Exposed hydrophobic side chains next to a cluster of mixed charges ask two things of a binder: it must cover the nonpolar surface, and it must offer partners to the polar groups it shields from water. That was the problem at this site on the putative pre-16S rRNA nuclease of Corynebacterium glutamicum. All structures and binding outcomes described here were computed, and none was measured.

The target sequence: MKVSADTPGHDDPGPGRRLGLDVGTVRIGVAASDRDAKLAMPVETVPRETGFKGPDLADIDRLVAIVEEYNAVEVIVGLPTDLQGNGSASVKHAKEIAFRVRRRLTNAGKNIPVRLGDERLTTVVATQALRASGVSEKAGRKVIDQAAAVEILQTWLDARTRALEPQSTDTQDFDEKGNFPG

The starting minibinder, 69 residues long: MSEEERRRLREAWREKSAERKIKIAKYKEVKKEFKSNPEKAVELLEELKELRKIIFELEDIMEELKRAA

Here is the predicted structure of the unmutated complex.
Amino acid sequence: MKVSADTPGHDDPGPGRRLGLDVGTVRIGVAASDRDAKLAMPVETVPRETGFKGPDLADIDRLVAIVEEYNAVEVIVGLPTDLQGNGSASVKHAKEIAFRVRRRLTNAGKNIPVRLGDERLTTVVATQALRASGVSEKAGRKVIDQAAAVEILQTWLDARTRALEPQSTDTQDFDEKGNFPG
Amino acid sequence: MSEEERRRLREAWREKSAERKIKIAKYKEVKKEFKSNPEKAVELLEELKELRKIIFELEDIMEELKRAA
């Protein structure tokens, strides 16, 4: 199966909030950014209901409602491109959700791109290590799903910022407060 | 928008900005601890959720002020 991730910053929709989605087989973790697209923050966990066939169910309805509520200008769905074994099943689920959300937004007349974001091994590995190490309570599963969505979105935002930066000498004059402009 | 309402919005913005600065500092502390202690994942997410509420309120205030311009 040929699957390629989208490039952060390419055909960028400009300023505005982004959503990040971590699509699992049972649950979807959701994160959102600030309007300057600098910081990813957790939103909620949406239970999966929609199958590969049939109509959009409450999970898709909720995702579209979140896009609208947050006035998101871009949606990033994590794409597990470096996984072995279960990678093709995880890719199918991510692509299915991305397709259904994109279709709903298009049918609503909204020009909101839905991207496939390359999951970094470090980000995904840290979250998966938490899953393996014993965060097994139901509340802990929601935390893990939202953490994964935050890491997916934050990875995209960081790469976007680098891609959109004017090319100048990298400096050590980072403004800590400028990471969250008002 | 009246000048009184604009003044109220600026005051609210200043108060929330101060809250944001405190929460950003706390978030950064928890983020550093998380690097060596994955158990901090829950605390890190809770700090981010609180920060989201503050940031979204600030953004709402800014949008109201822009609408009056």

The binder's second helix ran from a nonpolar patch around target L130 and V143, across target M41 and P42, to the charged target residues R17, D34 and R35.

The first candidate carried E59->Q. Binder E59, on the second helix, had formed salt bridges with target R17 and R35 and a hydrogen bond to the R35 backbone, while lying close to the like charge of target D34. For the binder in complex with the target, this was predicted to be a strongly affinity-reducing change. No reliable bound arrangement emerged. Glutamine keeps the size but drops the charge, so attraction to the arginines probably outweighed repulsion from the aspartate.

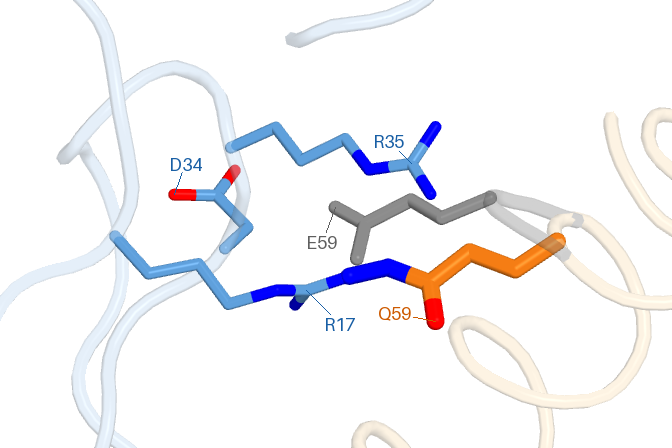
E59->Q beside target R17, D34 and R35, with the old side chain gray, the new one orange and target residues blue. Dashes in these pictures mark polar contacts in a single prediction; a bond that most other predictions lack is treated as absent in the text.

R52->E reversed a charge midway along that helix, where the arginine had rested on target M41 and hydrogen-bonded to target Y70 and the P42 backbone. With it swapped in, the design ended up a far weaker predicted binder. The model could not place it with confidence, plausibly because glutamate cannot donate the hydrogen bonds that arginine does.

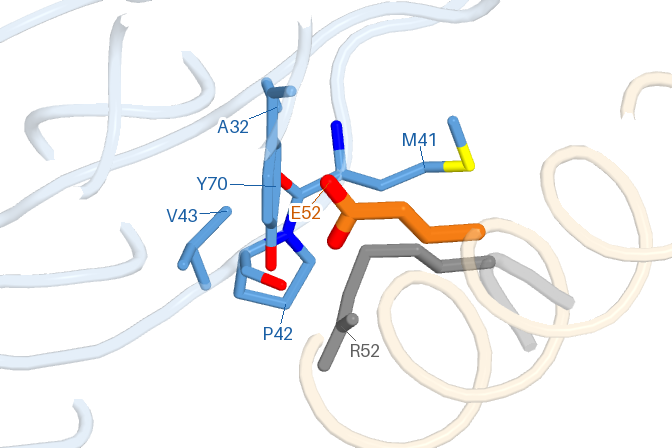
R52->E laid onto the earlier pose, near target M41, P42 and Y70.

R20->L altered a first-helix residue that had no lasting contact with the target. From what the model said, it likely diminished binding. The leucine found no partner either, while binder L51 came off target L39 and binder E59 stopped packing against target D34, suggesting an indirect effect.

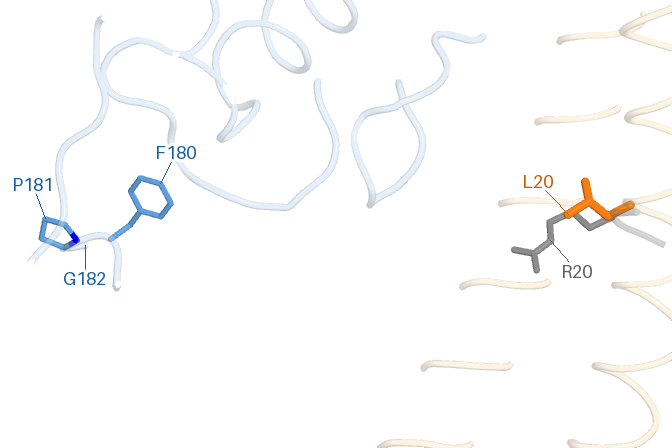
R20->L with target F180, P181 and G182.

L45->E replaced a second-helix leucine nestled among target P42, V143, Q146 and A147. In the modelled complex, this change reduced affinity sharply. It left no dependable pose, probably because burying a carboxylate in a largely nonpolar hollow strips away its water with little compensation.

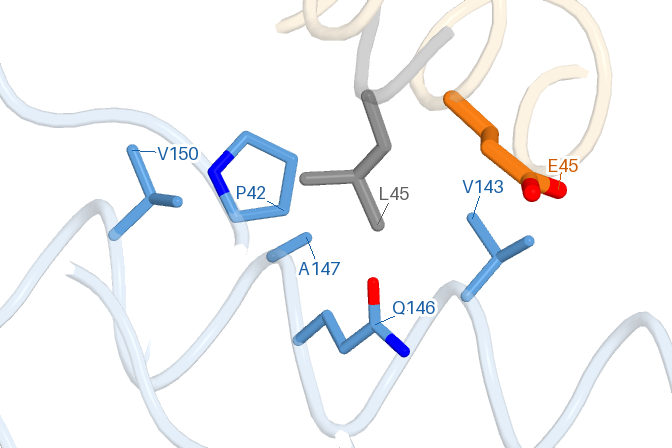
L45->E among target P42, V143, Q146 and A147.

P38->I changed the binder's connecting loop, where proline had leaned on target L130. With isoleucine swapped in, predicted binding ended up much weaker. The docking became uncertain. Since isoleucine is also nonpolar, proline's restraint of the backbone may have been what mattered.

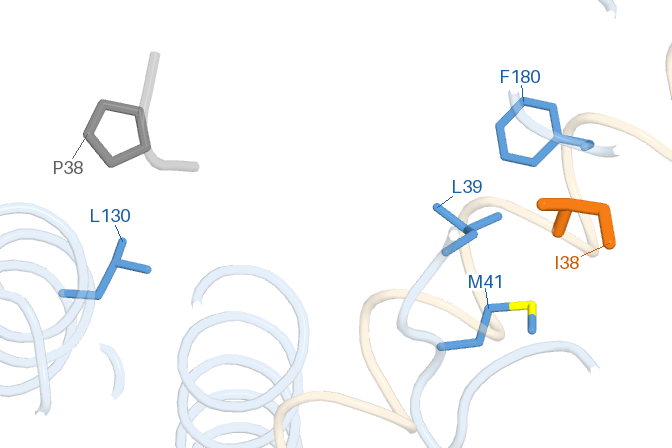
P38->I laid onto the earlier pose, with target L39, M41 and L130.

F56->H exchanged a second-helix ring that had lain against target R17 and Y70. According to the model, it likely diminished binding greatly. No convincing complex formed. The smaller, more polar ring may have given up packing without supplying a useful interaction in return.

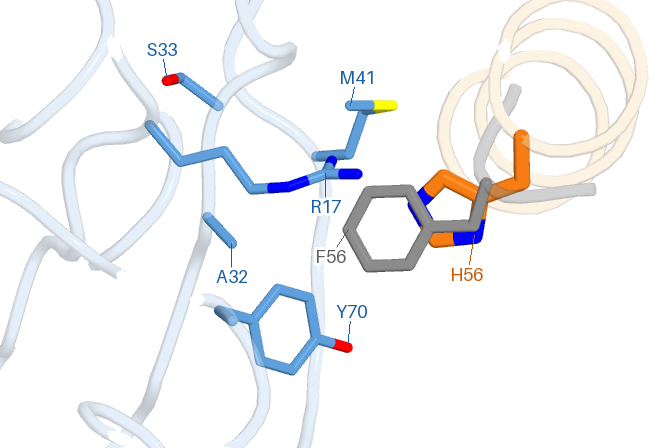
F56->H near target R17, A32, S33 and Y70.

The next candidate combined P38->R, at the loop contact with target L130, and E59->D, at the salt bridges to target R17 and R35. Together they made a strongly affinity-reducing change in the prediction. The pose was unresolved. A looser loop or the shorter reach of aspartate could have been responsible, but their effects could not be separated.

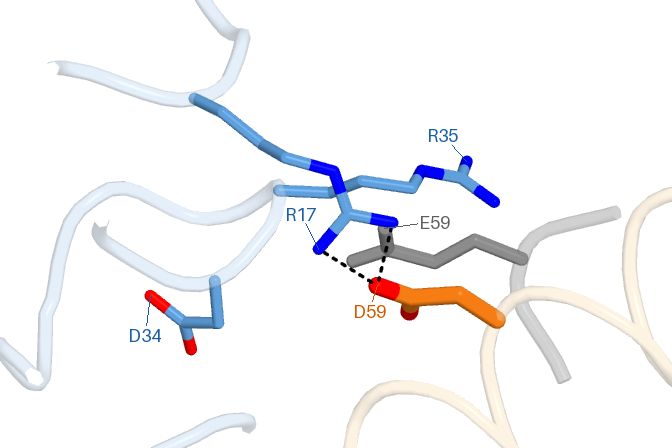
E59->D beside target R17, D34 and R35.

I24->V came with I55->F. Binder I24, on the first helix, had no steady partner, and binder I55, on the second, had touched target M41. With both swapped in, the design ended up a weaker predicted binder. It had no trustworthy pose, so crowding by the larger ring remained only a guess.

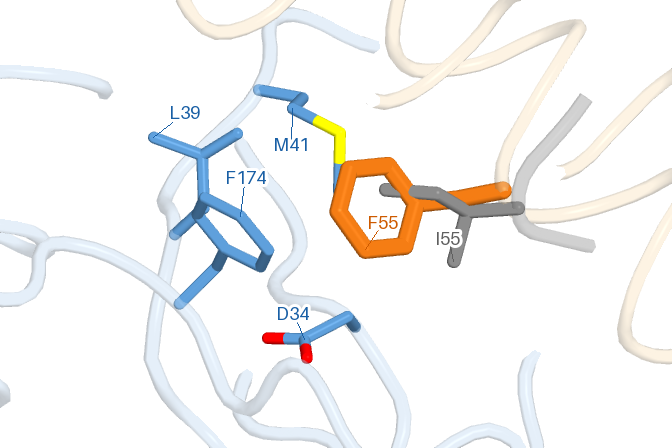
I55->F near target D34, L39 and M41.

E29->A removed a first-helix charge that had not engaged the target. From what the model said, it likely had little effect on binding. Alanine also stayed out of contact, as would suit a position outside the interface. The starting design remained the running best.

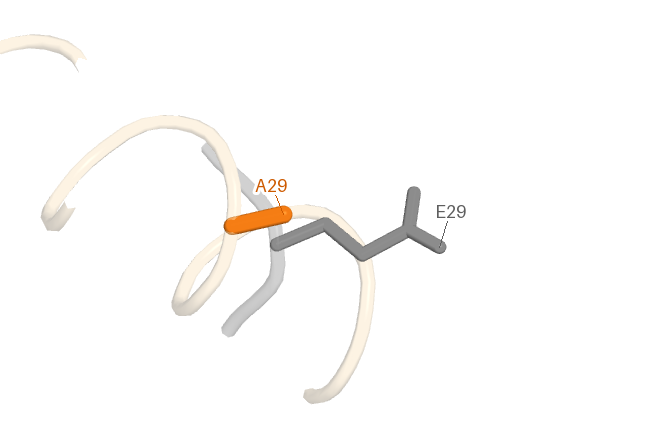
E29->A, with no target residue close enough to draw.

E39->Q neutralized a binder loop residue that had grazed target L130. For the modelled complex, this was a roughly affinity-neutral change, and it was not kept. Glutamine brushed target S133 instead, and binder E59 moved off target D34. The loop's charge here apparently contributed little.

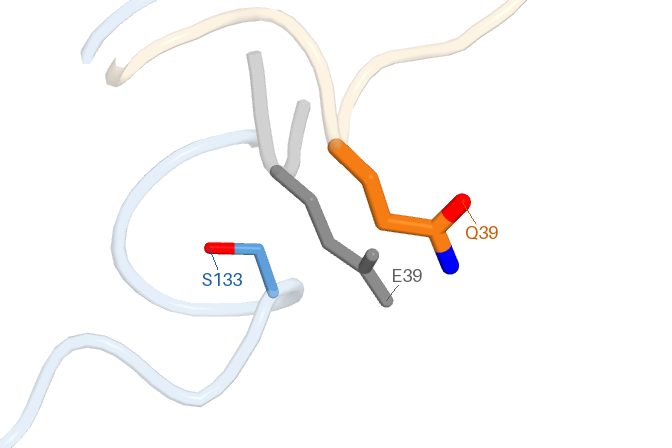
E39->Q beside target S133.

S17->A replaced a first-helix serine with no persistent target contact. With alanine swapped in, the design ended up a stronger predicted binder and became the running best. Alanine did not reach the target either, but binder K49 gained a hydrogen bond to the target V43 backbone, binder R52 packed against that valine, and the backbone of binder F56 bonded to target R17. Binder L45 and L51 lost contact with target P42 and L39, respectively. Alanine favors helices more than serine does and may have steadied the fold.

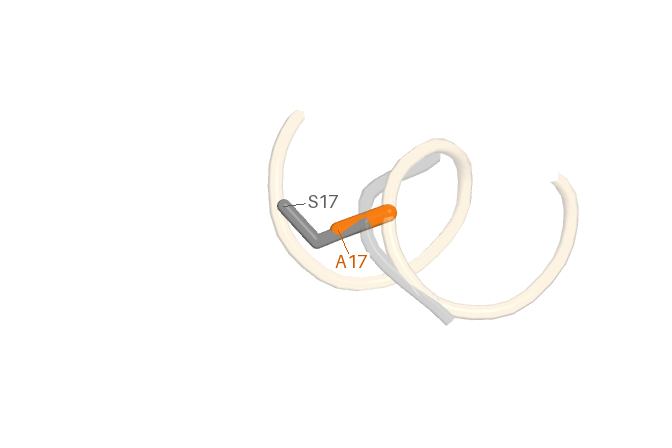
S17->A, with no target residue close enough to draw.

On that background, E39->L changed the binder loop glutamate, which now skimmed target S133. The model indicated that this likely diminished binding. Leucine settled against that serine and binder L48 traded target M41 for L39, but hydrogen bonds from binder K49 to the target V43 backbone and from binder R52 to target Y70 disappeared. Extra packing at the rim may have unseated the central helix.

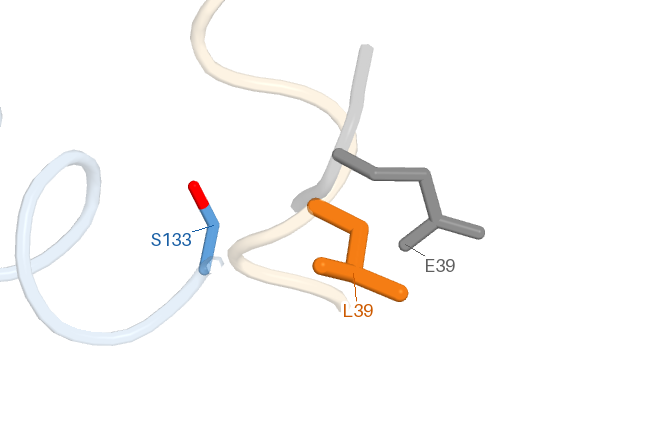
E39->L beside target S133.

R14->Y and K40->R altered the first helix and the loop, at positions that had made no sustained target contact. In complex with the target, the pair was computed to reduce affinity. Neither new residue engaged the target, yet the same hydrogen bonds from binder K49 and R52 were lost, as was binder L48's contact with target M41. The contacts did not reveal why.

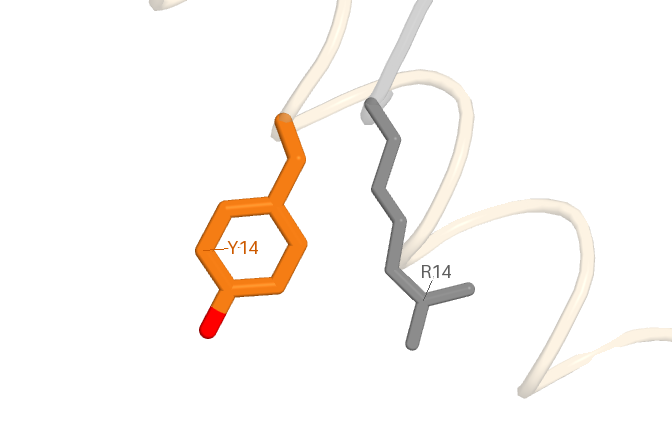
R14->Y, with no target residue close enough to draw.

L51->F was paired with F56->D on the second helix. Binder L51 had only brushed target L39 and M41, while binder F56 had covered target R17, A32, S33 and Y70. With both swapped in, the design ended up a far stronger predicted binder and became the running best.

The pose shifted. Binder F51 had no steady target contact, and D56 kept only the backbone hydrogen bond to target R17. On the first helix, binder R20 gained salt bridges with target D34 and D36, and binder I24 met target L39. Some packing on target A126, A147 and M41 was lost. The benefit plausibly came from this reseating, though neither replacement could be credited alone.

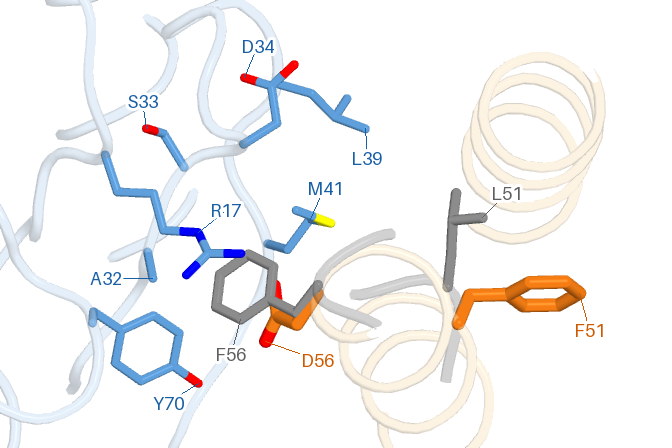
F56->D and L51->F with target R17, D34, L39, M41 and Y70.

P38->G removed the loop proline, by then resting on target L130 and S133. From what the model said, this likely diminished binding severely. Glycine only grazed target L130 and V135. The salt bridge from binder K31 to target E151 vanished, along with the hydrogen bonds linking binder K49 to target V43 and binder D56 to target R17. A more flexible loop probably held the helices less precisely.

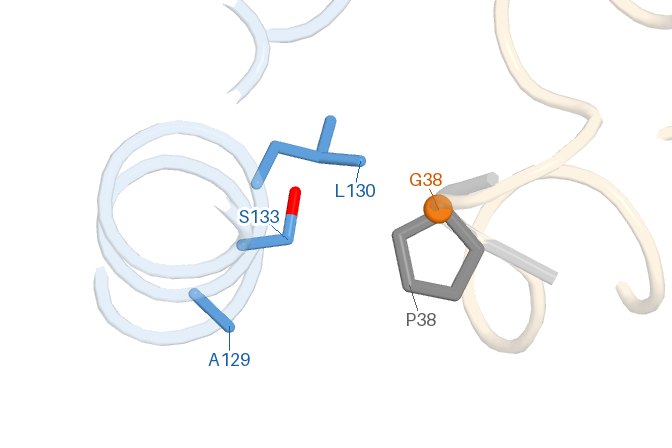
P38->G near target A129, L130 and S133.

L45->K was combined with R52->E. Binder L45 had contacted target P42, V143 and Q146, while binder R52 had lain on target M41 and V43 and bonded to target Y70 and the P42 backbone. For the complex, the expected result was a large loss of affinity. The binder took a different pose, in which its K45 touched only target P42 and its E52 paired with target R17 and R35. Those salt bridges apparently could not repay the loss of the original central contacts.

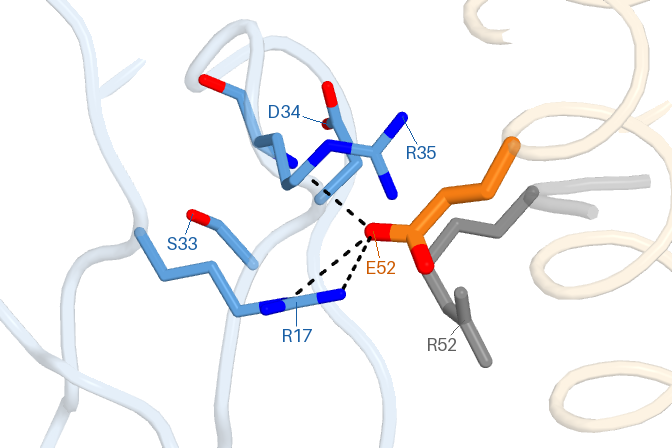
R52->E with the old binder laid onto the new pose, near target R17, D34 and R35.

L48->M came with E59->R. Binder L48 had sat against target P42, and binder E59 had formed a salt bridge with target R17 and a hydrogen bond to the target R35 backbone. With these swapped in, predicted binding ended up far weaker than for the running best. No credible pose was found. Repulsion between the new arginine and the target's arginines was a likely cause, although the methionine was never tested alone.

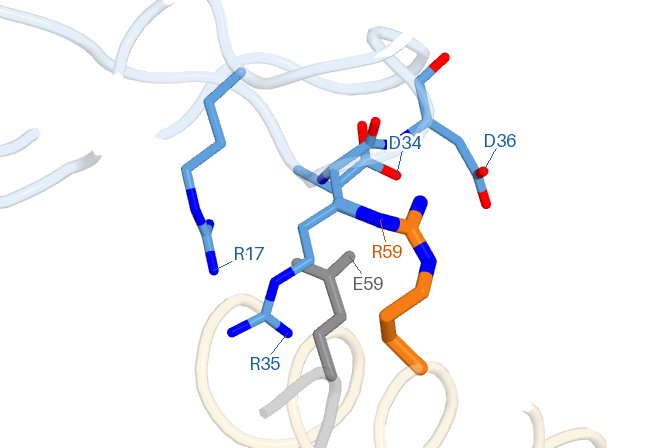
E59->R beside target R17, D34, R35 and D36.

The best design overall carried S17->A, L51->F and F56->D, and was predicted to bind far better than the start.

Its sequence: MSEEERRRLREAWREKAAERKIKIAKYKEVKKEFKSNPEKAVELLEELKEFRKIIDELEDIMEELKRAA

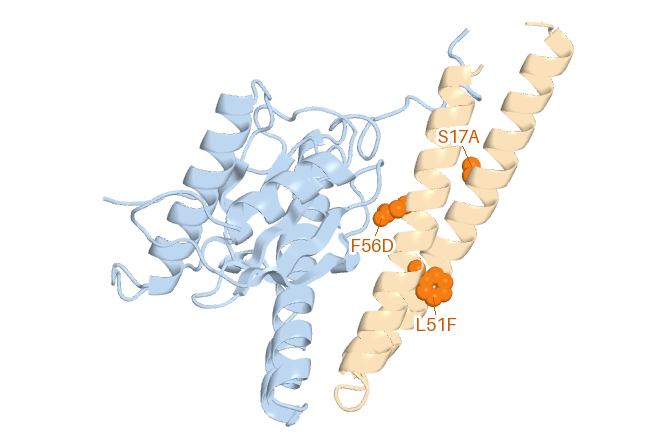
The final complex, with the target pale blue, the binder pale orange and side chains that differ from the start as orange spheres.

The predictions favored a binder with proline at loop position 38 against target L130, a nonpolar side chain at 45 between target P42 and V143, and arginine at 52 to bond with target Y70 and the P42 backbone. They also favored glutamate at 59, facing target R17 and R35. In the best design, binder R20 paired with target D34 and D36, and binder Y27, K31, F34, K49 and D60 added contacts that were never tested by replacement. Alanine was preferred to serine at binder position 17, and F51 with D56 was favored as a pair, seemingly through the way the helices were seated.

The predictions argued against burying a charge at binder position 45, reversing the charge at 52, removing it at 59, placing histidine at 56 or giving up the loop proline. Even peripheral replacements were disfavored when they came with the loss of the central hydrogen bonds from binder K49 and R52.